The site on bacterial small ribosomal subunit protein uS15 posed a problem of mixed chemistry. Along its helices and at its C-terminus, leucine, isoleucine and alanine lay beside acids, amides and basic side chains. A binder had to cover the nonpolar surface without stripping the polar groups of water and leaving them unpaired.

Target sequence: MLKKEEKEQIIKLAQMHEKDTGSSGVQFLLLTAKINSLEDHVKKHKKDKQTQRTLLKLYAKRRKLRKYLIENYPEIYTKIRELL

Starting nanobody: QVQLQESGGGLEQAGDSLRLSCAASGLPLSLSEMGWFRQAPGKEREFVAYISYTGGSTYYTNSVKGRFTISRDNAKNTVYLQMNSLKPEDTAVYYCARLRKGGNYRDEGDYNYWGQGTQVTVSS

Modelled complex:
């Protein structure tokens, strides 16, 4: 769903922090972009139940990752939140 | 830091076409819903067009439907406004803007980042 260029833009944004391992902040932003893309898809394809189920799983994954970032890297989460 | 930069404005004659671009930096547009607004001299800024994260949904103000097309290229981090069949009443400064999460696309107060604007002038 995300193109190589879109992923690279997100990775570059996340790499501006030395303390961030890059993986957790990058994962959160990439997951958010994937969720946004699937939400657009579901709006146009309202009977696609497999994608709807996939979205529910991704929301749960993002909720766990948000909690992890808040608890372990709050300064990074604050910056990410400004972009959302 | 997030910046939006419009370009492509100019002087056109009625009936002509013009394409505006909005380049974003500091923000991947895959994370953004976007809109175009315009402000004619002495008037309030008004909603023109909206585009969802991937372009799956677009909405337009009535006066531009069928003439203007909003589009996006997330790989180039750019949003476009194709303006066909221009009319003198389209004369305005055009702004691109980023809609905050959960915002109403018609409400300019729900946009949290704005470009500086590009002038479009249409003569008869």
């Amino acid at each position: 769903m995300l193109k190589k260029e879109e992923k690279e833009q997100i990775i570059k944004l996340a790499q501006m922090h030395e303390k961030d391992t890059g993986s957790s902040g990058v994962q959160f932003l990439l997951l958010t972009a994937k969720i946004n893309s699937l939400e657009d898809h579901v709006k146009k394809h309202k009977k696609d139940k497999q994608t709807q189920r996939t979205l529910l799983k991704l929301y749960a994954k993002r909720r766990k990752l948000r909690k992890y970032l808040i608890e372990n890297y709050p300064e990074i989460y604050t910056k990410i939140r400004e972009l959302l | 830091q997030v910046q939006l930069q419009e370009s492509g404005g100019g002087l056109e004659q009625a009936g002509d076409s013009l394409r505006l671009s909005c380049a974003a930096s500091g923000l991947p547009l895959s994370l953004s819903e976007m809109g175009w607004f315009r402000q004619a001299p002495g008037k309030e800024r008004e909603f023109v067009a909206y585009i969802s994260y991937t372009g799956g949904s677009t909405y337009y103000t009535n006066s531009v439907k069928g003439r203007f097309t909003i589009s996006r290229d997330n790989a180039k981090n750019t949003v476009y406004l194709q303006m066909n069949s221009l009319k003198p009443e389209d004369t305005a400064v055009y702004y691109c803007a980023r809609l905050r999460k959960g915002g109403n696309y018609r409400d300019e107060g729900d946009y949290n980042y704005w470009g500086q604007g590009t002038q479009v002038t249409v003569s008869s």

All structures and binding effects here were computed rather than measured, and may be mistaken. Residues are numbered sequentially along each chain, not by an antibody scheme.

## Ser30→Ala

Let's begin with Ser30→Ala in CDR1, which left predicted binding about the same. The serine had a backbone hydrogen bond to target Asn36, whereas alanine only grazed target Leu2, Glu6, Ala33 and Asn36. Neither the hydroxyl nor that bond seemed essential, and the starting design remained the incumbent.

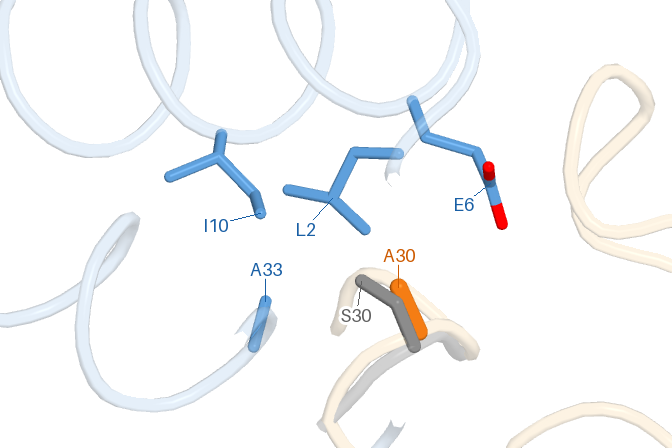
Ser30→Ala, with the old side chain gray, the new one orange, and target Leu2, Glu6, Ile10 and Ala33 blue. Only one of the repeated predictions is pictured each time, with dashes for its possible hydrogen bonds; only those that persist from model to model count as bonds in the text.

## Tyr53→Arg

With Tyr53→Arg in CDR2, predicted binding was far weaker than the incumbent's. Tyrosine had rested against target Asn36 and made a backbone hydrogen bond to target Asp40. The arginine variant could not be placed reliably, so I could only infer that a flexible cation was a poor substitute for the flat ring.

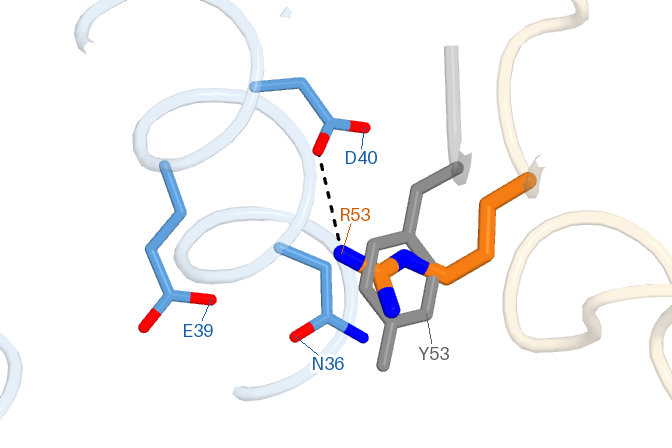
Tyr53→Arg beside target Asn36, Glu39 and Asp40.

## Arg98→Lys

Arg98→Lys in CDR3 was predicted to benefit binding. Arginine had hydrogen-bonded to the backbone of target Leu83 and Leu84 while leaning on Leu84. Lysine kept the interactions with Leu84, and binder Leu31 now reached that leucine too. Perhaps the slimmer cation let the target's C-terminus settle closer. This variant became the incumbent.

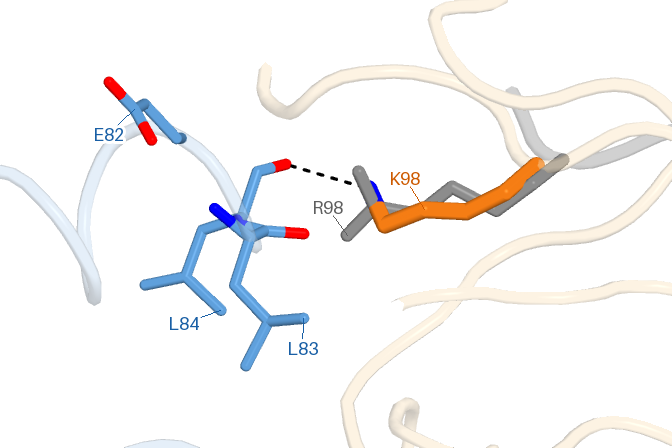
Arg98→Lys with target Glu82, Leu83 and Leu84.

## Lys98→Tyr

Lys98→Tyr came out strongly unfavorable for computed binding. Tyrosine hydrogen-bonded to the backbone of target Leu83 but gave up lysine's bond and packing with Leu84. Binder Tyr113 also lost its bond to the backbone of target Glu82. A rigid, neutral ring probably suited this carbonyl-rich chain end less well than a flexible cation, and Lys98 stayed.

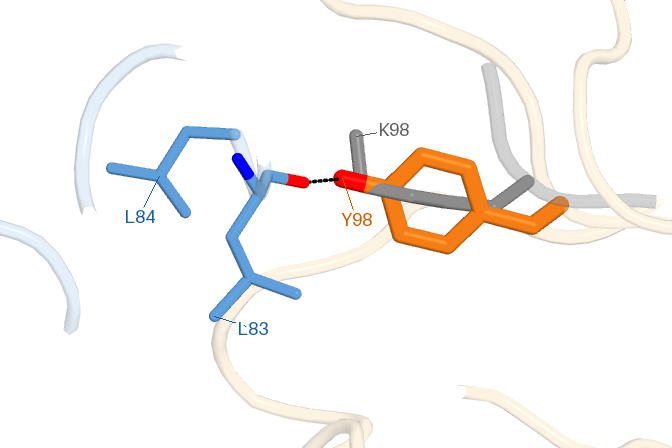
Lys98→Tyr next to target Leu83 and Leu84.

## Gly56→Asp

According to the model, Gly56→Asp in CDR2 left binding essentially unaffected. Glycine had only skirted target Asp40 and Lys44. Aspartate lay against Lys44 and made a backbone hydrogen bond to it, while binder Tyr53 gained packing against Asp40. The cost of desolvating a carboxylate may have offset these gains, and glycine was retained.

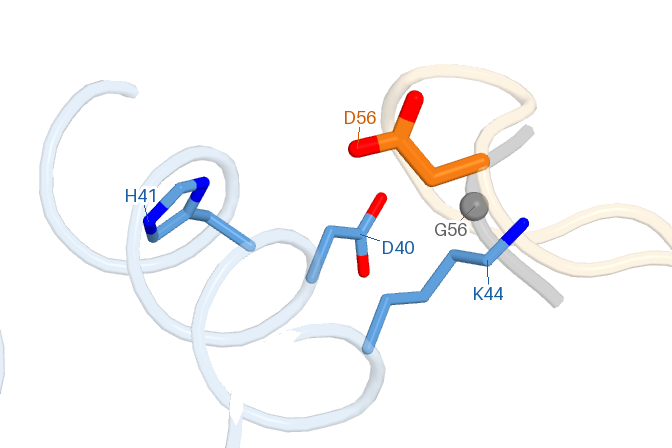
Gly56→Asp near target Asp40, His41 and Lys44.

## Ser52→Arg

Consider Ser52→Arg in CDR2, which hurt predicted binding. Serine's hydrogen bond to target Asp40 gave way to salt bridges with target Glu39 and Asp40, and binder Tyr53 gained packing against Asp40. But arginine also pressed against target Lys43, a like charge. Repulsion and added bulk plausibly outweighed the ion pairs, so serine stayed.

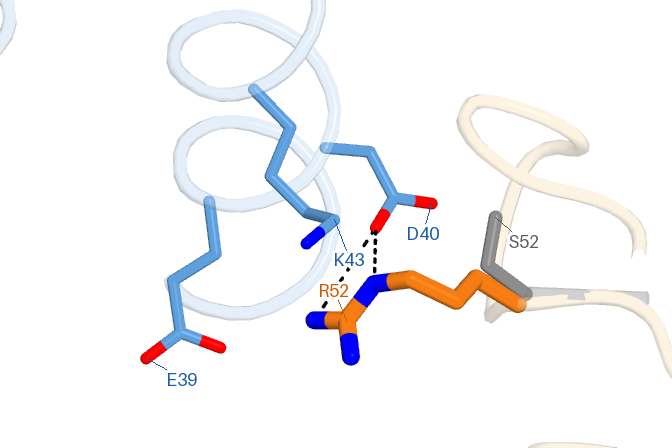
Ser52→Arg among target Glu39, Asp40 and Lys43.

## Ser30→Val

With Ser30→Val in place, modelled binding was about the same as the incumbent's. Valine traded the backbone hydrogen bond to target Asn36 for packing against target Glu6, Ile10 and Ala33. Meanwhile binder Leu27 came off target Leu83, and binder Asn74 lost its hydrogen bond to Glu6. The exchange looked roughly even and was not adopted.

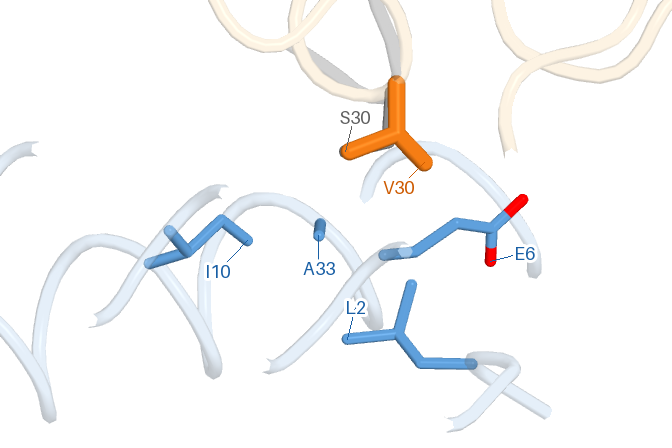
Ser30→Val with target Leu2, Glu6, Ile10 and Ala33.

## Pro28→Leu

For predicted binding, Pro28→Leu in CDR1 was severely detrimental. Leucine touched the same target residues as proline: Gln9, Ile10 and Leu13. Elsewhere, however, binder Leu27 left target Leu83, and binder Asn74 and Lys101 lost backbone hydrogen bonds to target Gln9 and Leu84, respectively. I suspected that proline's ring held the loop in a shape on which those contacts depended. Proline was kept.

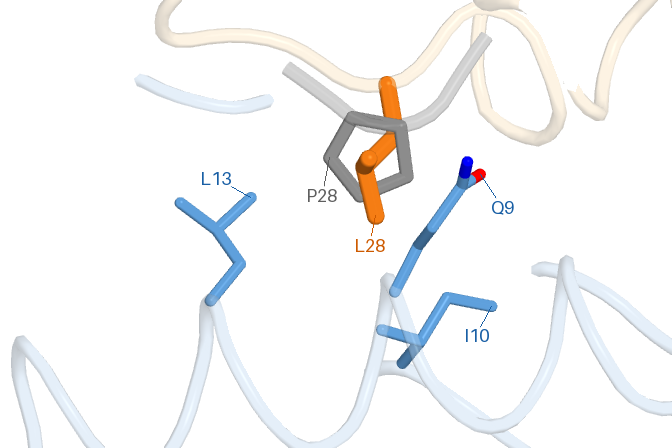
Pro28→Leu against target Gln9, Ile10 and Leu13.

## Asn112→His

Asn112→His in CDR3 was favorable for modelled binding. Both asparagine and histidine made only glancing contact with target Glu82, Leu83 and Leu84, so the contacts did not explain the gain. His112 joined Lys98 in the new incumbent.

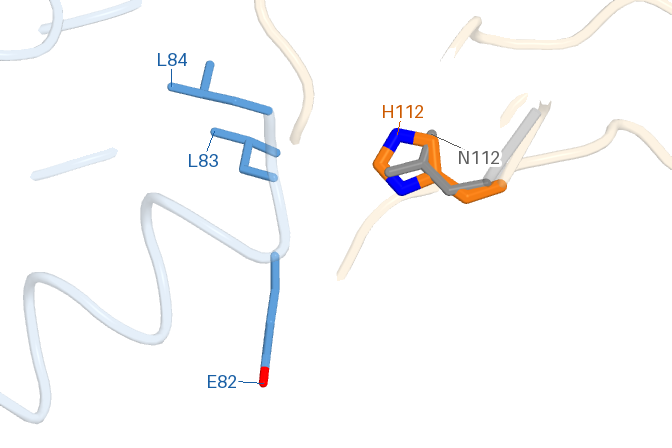
Asn112→His near target Glu82, Leu83 and Leu84.

## Leu99→Phe

In the model, Leu99→Phe in CDR3 decreased binding. Neither side chain did more than brush target Leu84, but binder Leu27 lost its packing against target Leu83. Binder Lys101 also moved away from the like charge of target Arg66, which ordinarily should help. The larger ring may have acted indirectly by shifting the loops, and it was dropped.

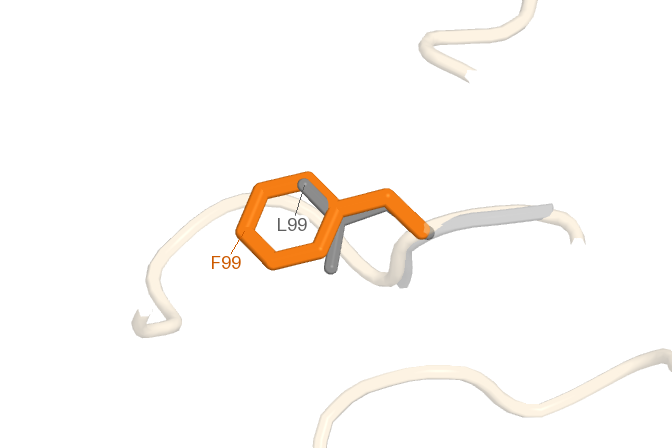
Leu99→Phe, with no target residue close enough to be drawn.

## Ser30→Ile

Now take Ser30→Ile, which did not appreciably change predicted binding. Isoleucine preserved the incumbent serine's packing against target Glu6 and its backbone hydrogen bond to target Asn36. It added contact with target Leu2 and Ala33, but binder Leu31 lost touch with target Ile10. Extra nonpolar surface here apparently bought nothing overall, and serine remained.

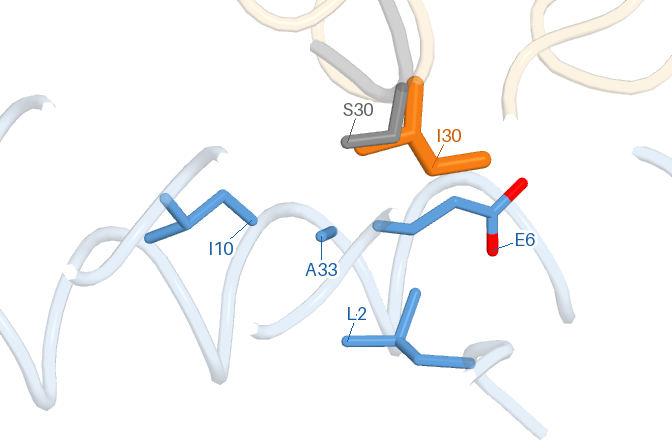
Ser30→Ile beside target Leu2, Glu6, Ile10 and Ala33.

## Leu31→Asp

With Leu31→Asp in CDR1, binding was expected to be far weaker than the incumbent's. Leucine had nestled among target Ile10, Thr32, Ala33 and Leu84, whereas the aspartate variant yielded no trustworthy arrangement of the complex. Burying a carboxylate on this largely nonpolar patch would probably cost much and return little. Leucine stayed.

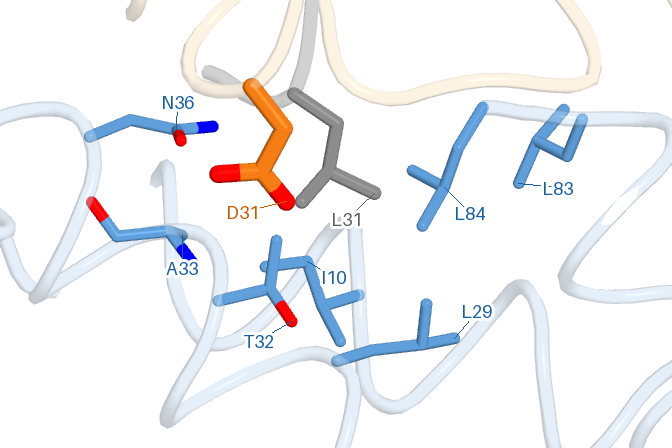
Leu31→Asp laid onto the earlier design's pose, among target residues including Ile10, Leu29, Thr32, Ala33 and Leu84.

## Thr54→Tyr

For computed binding, Thr54→Tyr in CDR2 was beneficial. Threonine had contacted target Ser37 and Asp40, bonding to Asp40 through both side chain and backbone. Tyrosine gave up that side-chain bond but kept the rest, spread across target Asn36 and Glu6, and hydrogen-bonded to Glu6 in place of binder Asn74.

Binder Gly55 and Gly56 also gained backbone hydrogen bonds to Asp40, and binder Ser57 bonded to target Lys43. The long aromatic side chain seemed to bridge the helices while the loop reseated around the acid. Tyr54 was carried forward.

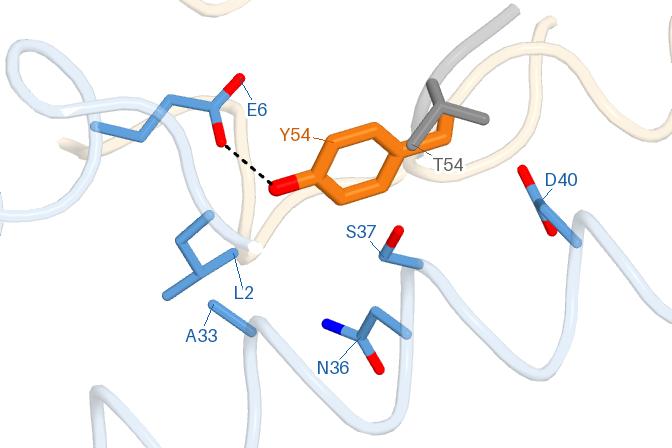
Thr54→Tyr with target Leu2, Glu6, Ala33, Asn36, Ser37 and Asp40.

## Pro28→Asn

Pro28→Asn was highly unfavorable for predicted binding. Proline had sat against target Gln9, Ile10 and Leu13, but with asparagine no dependable binding geometry emerged. Since nonpolar leucine had also fared badly, the loss of proline's shape and rigidity seemed a likelier cause than polarity alone. The incumbent stood.

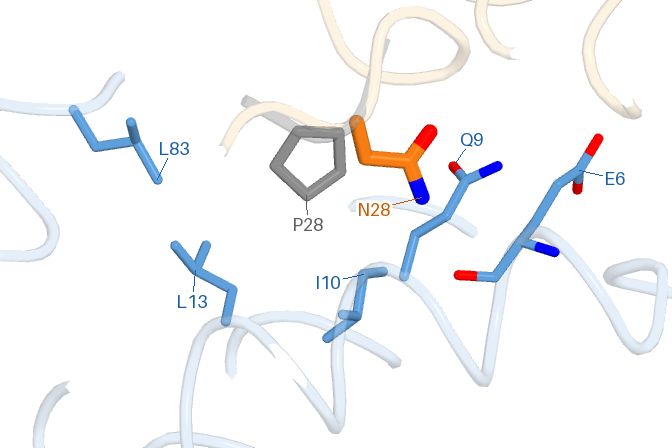
Pro28→Asn laid onto the earlier design's pose, with target Glu6, Gln9, Ile10, Leu13 and Leu83.

## Lys101→Arg

According to the model, Lys101→Arg in CDR3 left binding much as it was. Both residues lay against target Leu84, bonded to it backbone to backbone, and sat near the like charge of target Arg62. The swap presumably altered neither the attraction nor the repulsion, and lysine was retained.

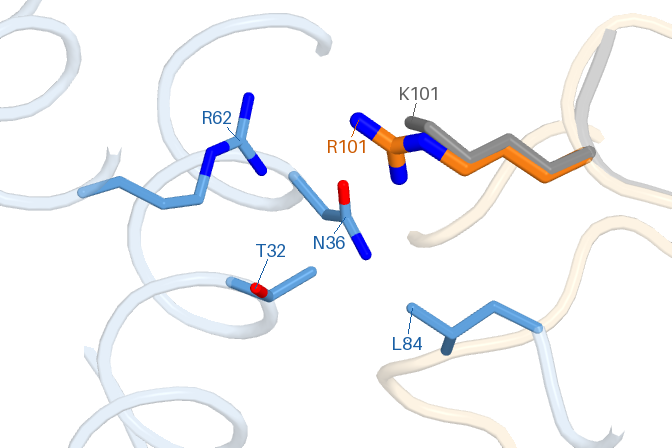
Lys101→Arg near target Thr32, Asn36, Arg62 and Leu84.

## Tyr53→Trp

Let's turn to Tyr53→Trp, which made no real difference to predicted binding. Tryptophan reproduced tyrosine's packing against target Asn36 and its backbone hydrogen bond to target Asp40. Set beside the arginine result, this suggested that an aromatic face mattered more than the particular ring. Tyrosine stayed.

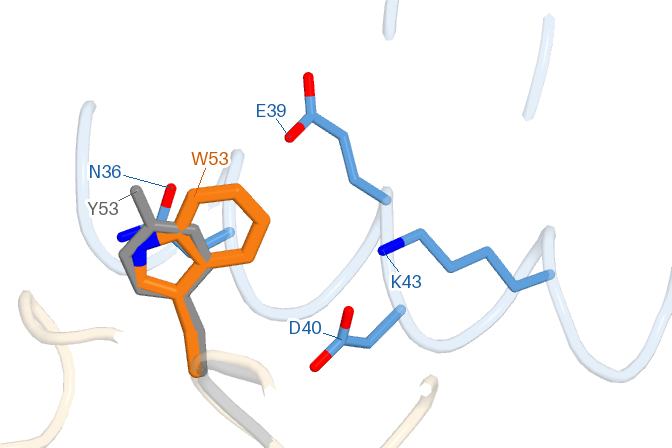
Tyr53→Trp beside target Asn36, Glu39, Asp40 and Lys43.

## The resulting design and the target's preferences

The best design carried the mutations Thr54→Tyr/Arg98→Lys/Asn112→His. It was predicted to bind far better than the start, with a confidently modelled interface.

Final sequence: QVQLQESGGGLEQAGDSLRLSCAASGLPLSLSEMGWFRQAPGKEREFVAYISYYGGSTYYTNSVKGRFTISRDNAKNTVYLQMNSLKPEDTAVYYCAKLRKGGNYRDEGDYHYWGQGTQVTVSS

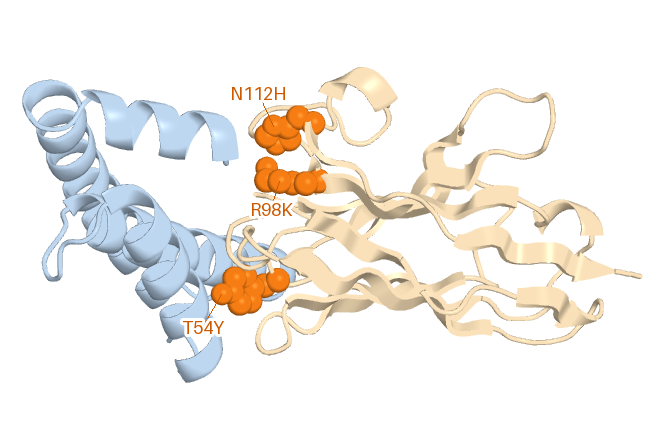
The whole final complex, with the target pale blue, the binder pale orange and the side chains that differ from the start as orange spheres.

In CDR1, the predictions favored proline at 28 against target Gln9, Ile10 and Leu13, and a nonpolar leucine at 31 among target Ile10, Leu29, Thr32, Ala33 and Leu84. In CDR2, they favored a small hydrogen-bonding residue at 52, an aromatic ring at 53 and tyrosine at 54, with the loop's backbone gathered around target Asp40. In CDR3, they preferred lysine at 98, facing the target's C-terminal backbone, and histidine at 112 for reasons that remained unclear. Binder positions 30, 56 and 101 tolerated the mutations tried without profiting from them.

The predictions argued against replacing binder Pro28, putting an acid at 31 or arginine at 52 or 53, and introducing aromatic bulk at 98 or 99. Overall, they favored covering the nonpolar patch and meeting the target's acids with neutral hydrogen-bond donors over adding positive charge there.